# Nanobody substitutions against a Streptomyces MoaD/ThiS family protein

The target was a MoaD/ThiS family protein from Streptomyces, a member of a family of small sulfur carriers.

Target sequence: MPTLTLPAAFAPLTGGETKLSMDGADTVKNLLDRLFMDHPTLTPRLLCRGRIASWINIYIGEANIRDLAGTATPLADDDQVLVLNAIAGG

Starting nanobody: QVQLVESGGGLVQPGGSLRLSCVASGFISIYDAMNWFRQAPGKEREFVAGVRIKKDITYYADSVKGRFTVSRDDAKNTVYLQMNSLKPEDTGVYYCKRTNRRTGDTLWGQGTQVTVSS

Predicted complex (target, then binder):
Amino acid sequence: MPTLTLPAAFAPLTGGETKLSMDGADTVKNLLDRLFMDHPTLTPRLLCRGRIASWINIYIGEANIRDLAGTATPLADDDQVLVLNAIAGG
Amino acid sequence: QVQLVESGGGLVQPGGSLRLSCVASGFISIYDAMNWFRQAPGKEREFVAGVRIKKDITYYADSVKGRFTVSRDDAKNTVYLQMNSLKPEDTGVYYCKRTNRRTGDTLWGQGTQVTVSS
């Protein structure tokens, strides 16, 4: 199953959990839709005007999805998805 | 060093078809995604369609779903973009891009011109 790792700063918005298993998510969009369904307060942290905010980077392995197909990028069972703040640096 | 070479572009009437090819000069690994982007004059480069090599998963921008099809010929190290029912808004330079999920490496082709005009 794909895994999702959020920045530590988002822990209060998820009840403390920043590493999530996203069983059945087949695209980045599907993964994010499920994430927002479970944790709606994350939506304004990750989206701006319905698009991934410019300060948010999402990686599959070492590749930024902006270098792939954006939210249409397909996921496989062994994918590790990482969400980072581009400004936070860390 | 891998290079990507696009071909198959040209001038076509609305409603017509073209098949683009992207030939890679080196090994394409299971960690690669092969994506087509296009750039119309005065616009930013946009994603069109692609394939994830592992499990051969194809995916498409909404604007081309049902009209464009991605396929591969592994023996020729080639990815194809079959473009049917072409519209004037499909006009632009089409680029092939390889992105490796394991290394983060990216590589662009030089592009092939597609013009849809009556």

The site ran from target Ile60, on a strand, through mostly loop residues to Asp79. It mixed acidic side chains (Glu62, the helical Asp67, Asp78, Asp79) with nonpolar ones (Ile60, Ala63, Leu68, Ala69, Pro74, Ala76). All structures, and all judgments of whether a change helped binding, were computed rather than measured. Numbering is sequential along each chain. Every substitution was in the nanobody, and each variant was built on and compared with the working design, the best so far.

## D105E

Asp105 in CDR3 had no steady target contact. Lengthening it to glutamate was predicted to be harmless but no help. Glu105 made no steady contact either, which probably explained the indifference, and the starting nanobody remained the working design.

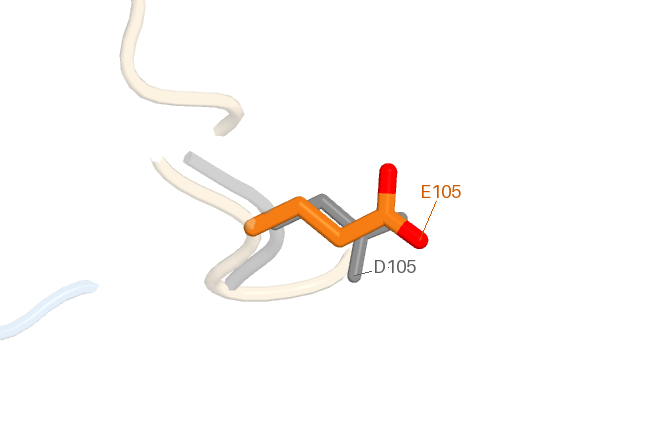
D105E, with the old side chain gray and the new one orange; target residues, blue in the close-ups, are too distant to appear here. The close-ups each come from a single predicted structure, whose polar contacts are dashed; the description keeps to bonds found in a majority of the models.

## Y59W and T103W

Tyr59 in CDR2 rested against target Ala69 and Pro74, while Thr103 in CDR3 grazed target Glu62. With two tryptophans, the nanobody was far less likely to bind, by the model, and no reliable complex emerged. Either bulky ring might have crowded the interface.

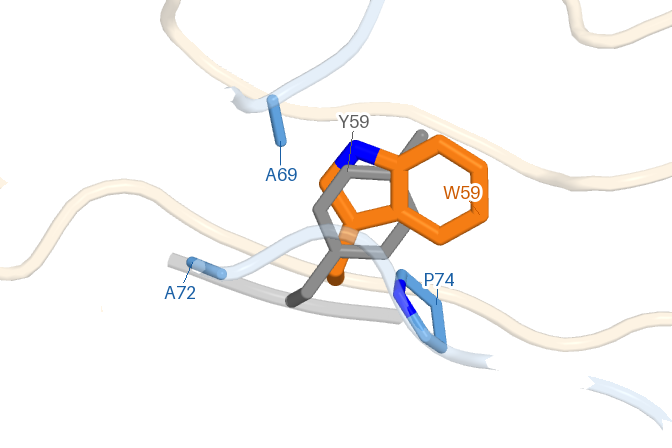
Y59W beside target Ala69, Ala72 and Pro74.

## R101A and T106V

In CDR3, Arg101 formed a salt bridge with target Asp79 and a backbone-to-backbone hydrogen bond with target Glu62. Thr106 lay against target Asp67. The pair of substitutions was predicted to stabilize the complex and entered the working design.

Ala101 gave up the salt bridge but kept the hydrogen bond, which needs no side chain. Val106 still touched target Asp67, and the nanobody's Lys55 gained a salt bridge to target Asp77. Shedding polar groups may have made burial cheaper, though neither substitution was tested alone.

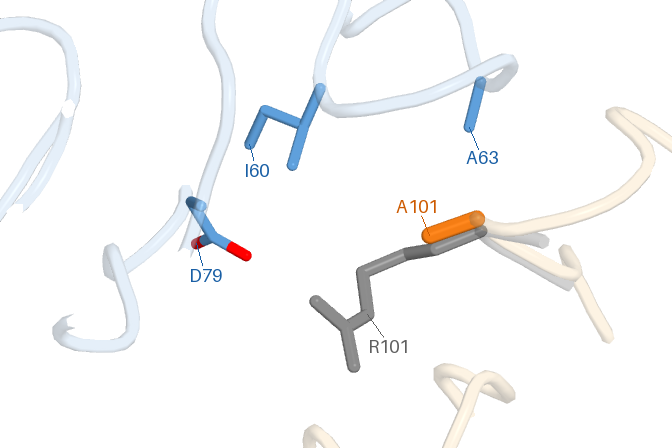
R101A beside target Ile60, Ala63 and Asp79.

## K97G, A101Y, T103L and G104A

Lys97 in CDR3 held target Asp67 through packing, a salt bridge and a hydrogen bond to its backbone. Ala101 bonded to the backbone of target Glu62, which Thr103 and Gly104 only brushed. The combination was predicted to be harmless, without gain, and was not kept.

Gly97 lost the hold on target Asp67, whereas Tyr101 added packing against target Ile60, Ala63 and Leu68. New nonpolar contact may have offset the lost polar bonds.

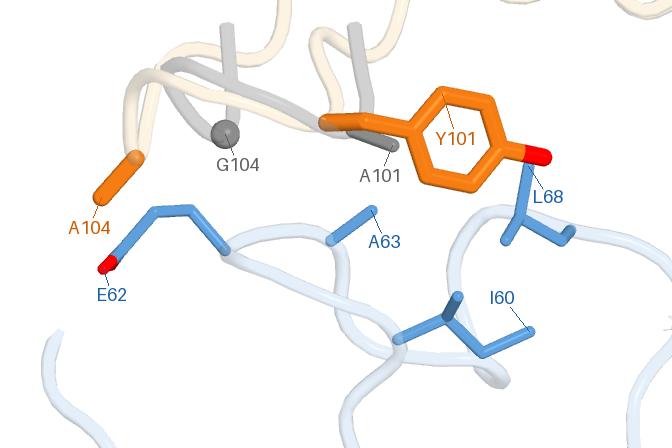
A101Y and G104A beside target Ile60, Glu62, Ala63 and Leu68.

## A33M

Ala33 in CDR1 only just reached target Leu68. Methionine left the nanobody about as likely to bind, by the model, and was not adopted. Its longer side chain packed against that leucine, but the nanobody's Thr99 stopped packing against target Asp67, perhaps an even trade.

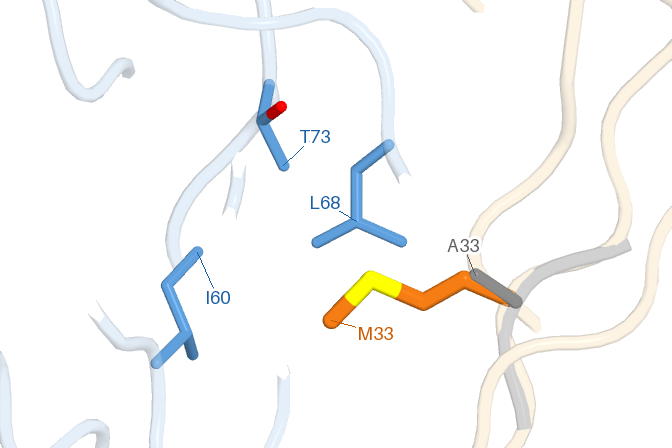
A33M beside target Ile60, Leu68 and Thr73.

## K55Y, Y59Q, G104S and V106A

In CDR2, Lys55 paired with target Asp77 and Tyr59 covered target Ala69 and Pro74. Gly104 skimmed target Glu62 and Ala63, and Val106 touched target Asp67. Replacing all four was predicted to be very harmful, leaving no dependable pose. Exchanging the aromatic ring at 59 for a flexible polar chain was one plausible cause.

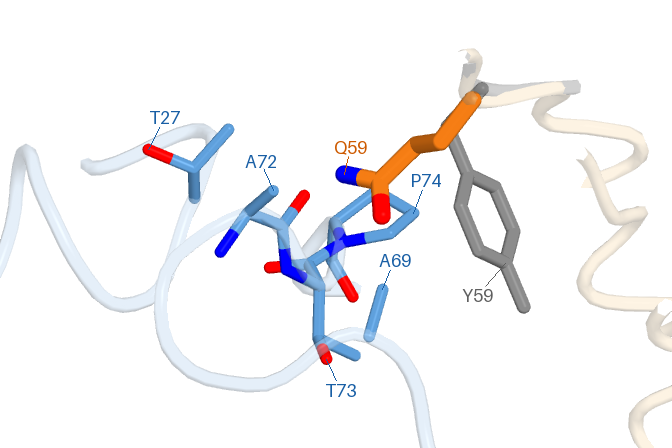
Y59Q, laid onto the earlier design's pose, beside target Ala69, Ala72 and Pro74.

## G104K

Gly104 sat at the fringe of target Glu62 and Ala63. Lysine alone was predicted to destabilize the complex severely, and the model could not place the nanobody with confidence. Despite the nearby negative charge, the loop may have been unable to accommodate so long a side chain. The faint original contacts did not explain the size of the loss.

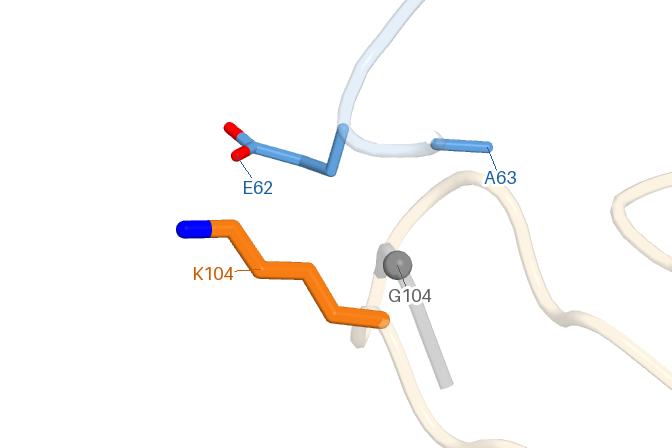
G104K beside target Glu62 and Ala63.

## R52F and K55H

Arg52 in CDR2 made a salt bridge with target Asp79, packed against target Pro74 and hydrogen-bonded to that proline's backbone. Lys55 paired with target Asp77. The model found this variant much less likely to bind and gave no trustworthy pose. Removing two positive charges facing an acidic loop probably contributed.

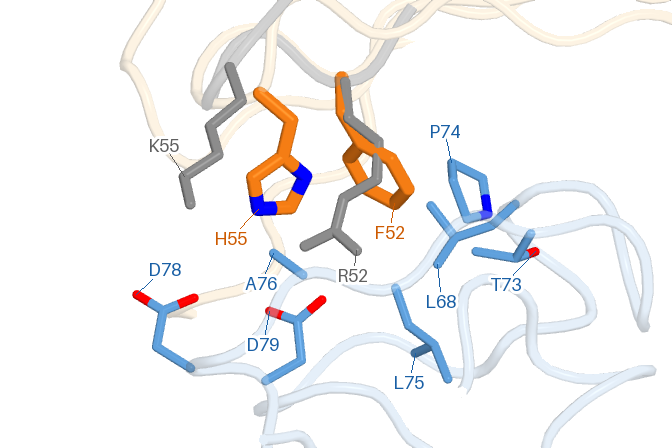
R52F and K55H beside target Pro74, Ala76, Asp78 and Asp79.

## R52E, Y59G, A101K and T103K

Arg52 and Tyr59 both met target Pro74, with the arginine also bridging to target Asp79. Ala101 and Thr103 lay by target Glu62. A large destabilization was predicted, with no convincing complex. Glu52 would be expected to repel the aspartate and Gly59 to leave the proline exposed, although the lysines could also have mattered.

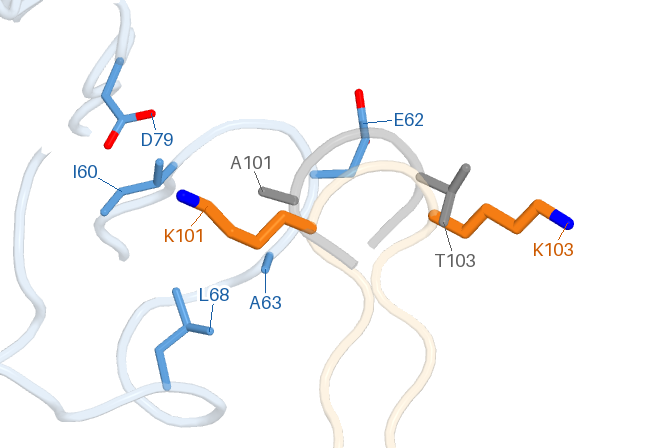
A101K and T103K beside target Ile60, Glu62, Ala63, Leu68 and Asp79.

## K55G, T99V, A101W and V106T

Thr99 in CDR3 packed against target Asp67 and Leu68 and hydrogen-bonded to the aspartate's backbone. Lys55, Ala101 and Val106 contacted target Asp77, Glu62 and Asp67, respectively. This set was predicted to be harmful.

Gly55 lost the salt bridge and Val99 the hydrogen bond, while Thr106 kept its contact. Trp101 retained the backbone bond but gained no steady packing, so its large ring may have fitted poorly.

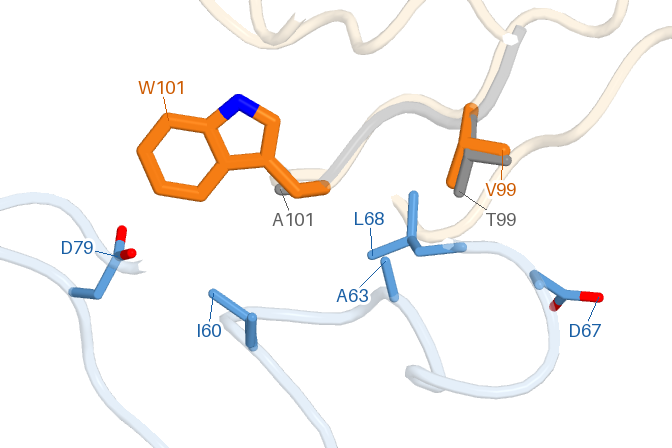
T99V and A101W beside target Ile60, Ala63, Asp67, Leu68 and Asp79.

## I57R and K97H

Ile57 in CDR2 leaned on target Pro74, and Lys97 gripped target Asp67. Binding became far less likely, by the model, which settled on no clear pose. Arginine may have suited the nonpolar proline badly, and histidine is shorter than lysine and mostly uncharged. The earlier tolerance of Gly97, in different company, cautioned against blaming that lost charge alone.

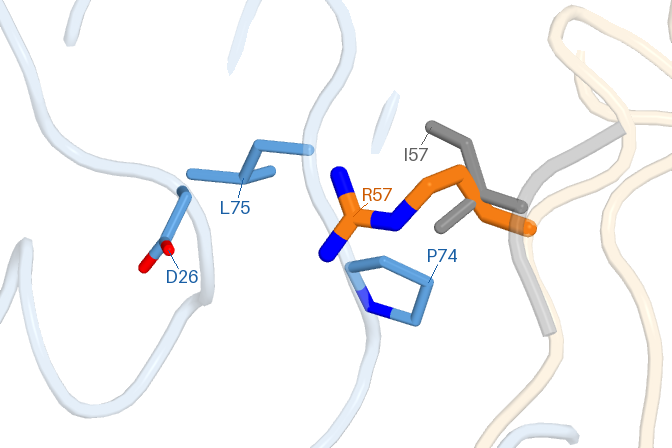
I57R beside target Asp26, Pro74 and Leu75.

## R52W and G104P

Arg52 linked target Pro74 and Asp79, while Gly104 lightly touched target Glu62 and Ala63. The pair was predicted to be strongly harmful. Trp52 packed against target Leu68 instead, and the nanobody's Lys55 switched from target Asp77 to Asp79. That rearrangement apparently could not replace the arginine, though Pro104 may also have strained CDR3.

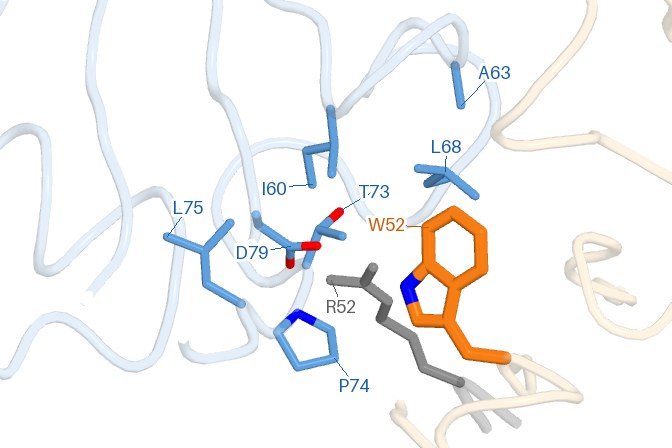
R52W beside target Leu68, Pro74 and Asp79.

## Y59W and V106K

Tyr59 lay over target Ala69 and Pro74, and Val106 against target Asp67. These substitutions were predicted to destabilize the complex greatly, and no credible pose remained. Both variants containing Trp59 had now fared badly, suggesting an oversized ring, but neither isolated it.

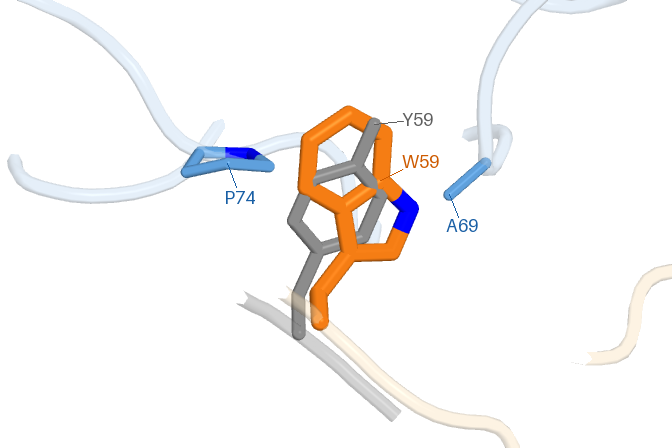
Y59W beside target Ala69 and Pro74.

## Y59D, A101K, T103N and V106L

Tyr59 contacted target Ala69 and Pro74, Ala101 and Thr103 adjoined target Glu62, and Val106 met target Asp67. By the model, the variant was much less likely to bind, and its placement was uncertain. Asp59 put a charge at a nonpolar contact on an already acidic surface, one possible reason among several.

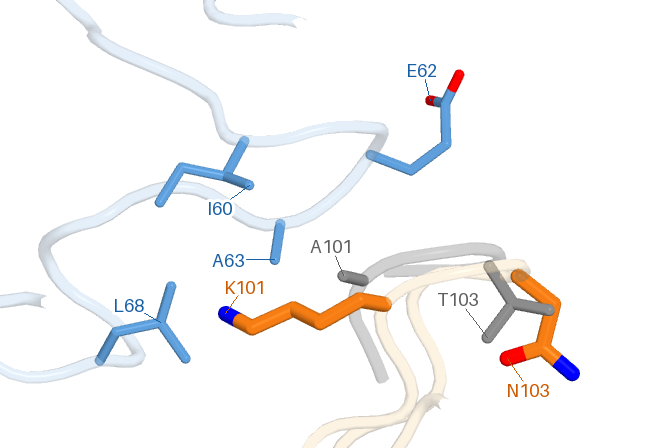
A101K and T103N, laid onto the earlier design's pose, beside target Ile60, Glu62, Ala63 and Leu68.

## T99V

Thr99 touched target Asp67 and Leu68, with a hydrogen bond to the aspartate's backbone. On its own, valine was predicted to be helpful, and it joined the working design.

Valine has nearly the shape of threonine, with a methyl in place of the hydroxyl. It lost the hydrogen bond but extended its packing to target Ala63, suggesting that this spot preferred a nonpolar group. The earlier loss in a variant containing Val99 therefore probably arose from the accompanying substitutions.

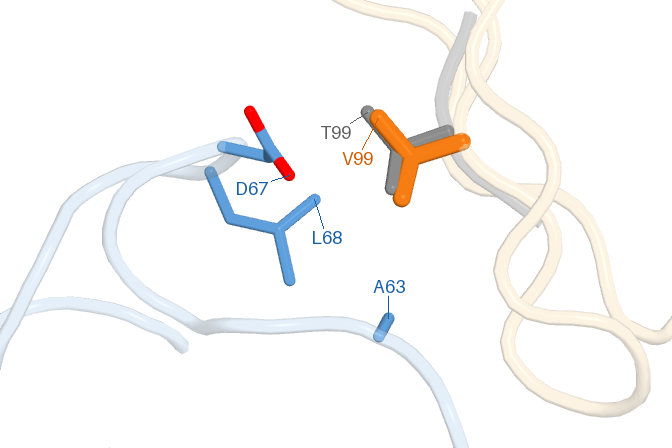
T99V beside target Ala63, Asp67 and Leu68.

## I57G and R102I

Ile57 packed against target Pro74, while Arg102 in CDR3 hardly reached target Glu62. The prediction for this pair was severely harmful. Ile102 stayed peripheral, but Gly57 made no steady contact, so uncovering the proline seemed the likelier cause. A new hydrogen bond from the nanobody's Lys55 to the backbone of target Leu75 did not compensate.

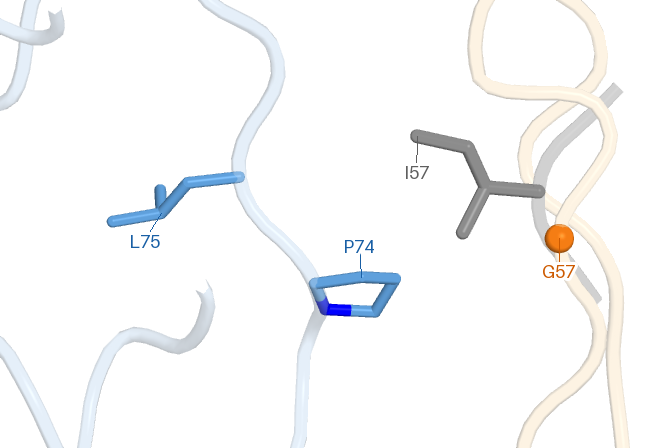
I57G beside target Pro74 and Leu75.

## R52M, K55R, A101R and V106S

Arg52 and Lys55 paired with target Asp79 and Asp77, Ala101 bonded to target Glu62, and Val106 touched target Asp67. The variant was less likely to bind, by the model.

Arg55 kept its salt bridge, and Met52 packed against target Pro74 and Ala76. Arg101 took over the polar bonds to target Asp79 and Pro74, while the backbone bond to target Glu62 shifted to the nanobody's Arg102. Ser106 lost its contact. The shifted loop and thinner packing at target Asp67 may have outweighed the replacement bonds.

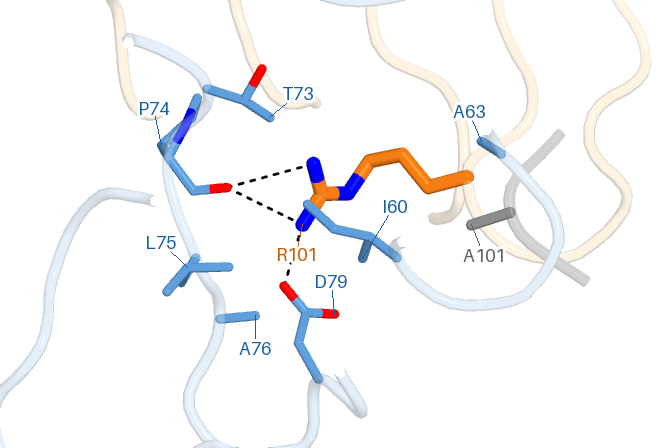
A101R beside target Ile60, Ala63, Pro74 and Asp79.

## Y59L

Tyr59 spanned target Ala69 and Pro74. Leucine alone was predicted to destabilize the complex sharply. It still met the proline but touched target Ala72 instead of Ala69. Hydrophobicity apparently was not enough, and the position seemed to need tyrosine's particular shape and reach.

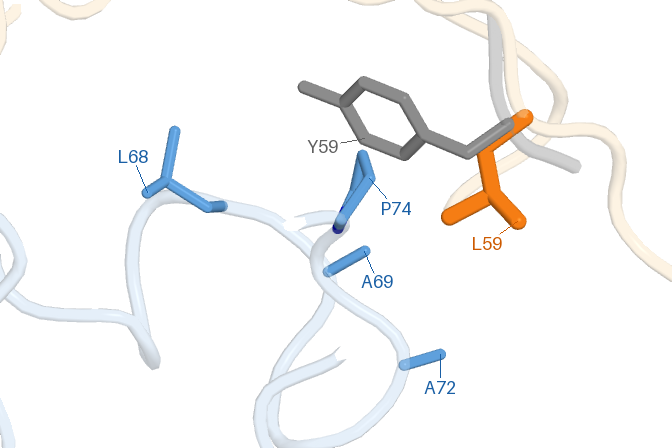
Y59L beside target Leu68, Ala69, Ala72 and Pro74.

## A33S, K55G, A101Y and R102G

Ala33 brushed target Leu68, Lys55 paired with target Asp77, Ala101 bonded to the backbone of target Glu62, and Arg102 grazed that glutamate. Together the substitutions were predicted to be helpful, and all were carried forward.

Ser33 and Gly102 stayed marginal, and Gly55 gave up the salt bridge. Tyr101 kept the backbone bond and again packed against target Ile60, Ala63 and Leu68, this time with the nanobody's Lys97 in place. Framework Phe47 also reached target Leu68. Fuller coverage of this nonpolar patch was a likely explanation, though no substitution was isolated.

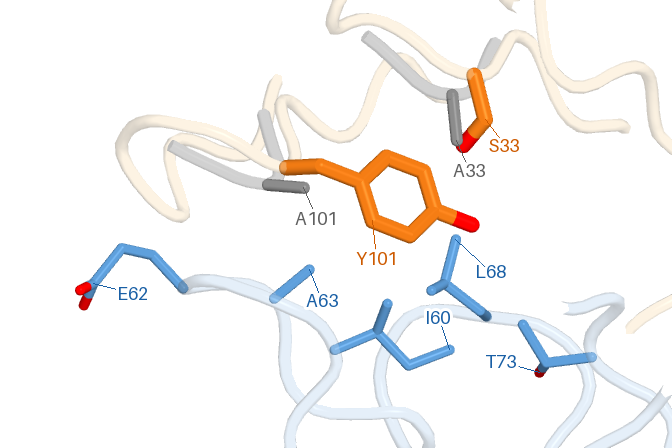
A101Y and A33S beside target Ile60, Glu62, Ala63, Leu68 and Thr73.

## The resulting nanobody

The best design carried A33S, K55G, T99V, R101Y, R102G and T106V relative to the start. It was far more likely to bind, by the model, and its interface was predicted with confidence.

Final sequence: QVQLVESGGGLVQPGGSLRLSCVASGFISIYDSMNWFRQAPGKEREFVAGVRIKGDITYYADSVKGRFTVSRDDAKNTVYLQMNSLKPEDTGVYYCKRVNYGTGDVLWGQGTQVTVSS

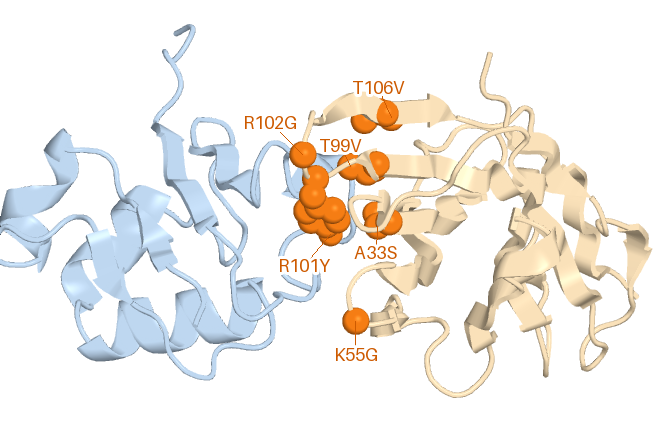
The final complex, with the target pale blue, the nanobody pale orange and the side chains that differ from the start as orange spheres.

## What the predictions favored

The predictions favored nonpolar coverage of two target patches. Around target Ile60, Ala63 and Leu68, this came from a small hydrophobic Val99 and an aromatic Tyr101, with framework Phe37 and Phe47 also meeting the leucine. At target Ala69 and Pro74, it came from Tyr59, supported by Ile57 on the proline. Every variant that replaced either of these two fared much worse, although only Y59L was tested singly.

Polar contacts were favored selectively. Arg52 supplied a positive charge for target Asp79, and every variant without it lost ground. Lys97 paired with target Asp67, flanked by Val106, though one combination tolerated its removal. The backbone at 101 hydrogen-bonded to target Glu62. The salt bridges from positions 55 and 101 were dispensable.

The predictions argued against shrinking, enlarging or adding charge to the residues over target Pro74, and against a long side chain at 104, where glycine was retained. They also discouraged adding positive charge merely because the site was acidic, since every variant that introduced a lysine or arginine was predicted to bind less well.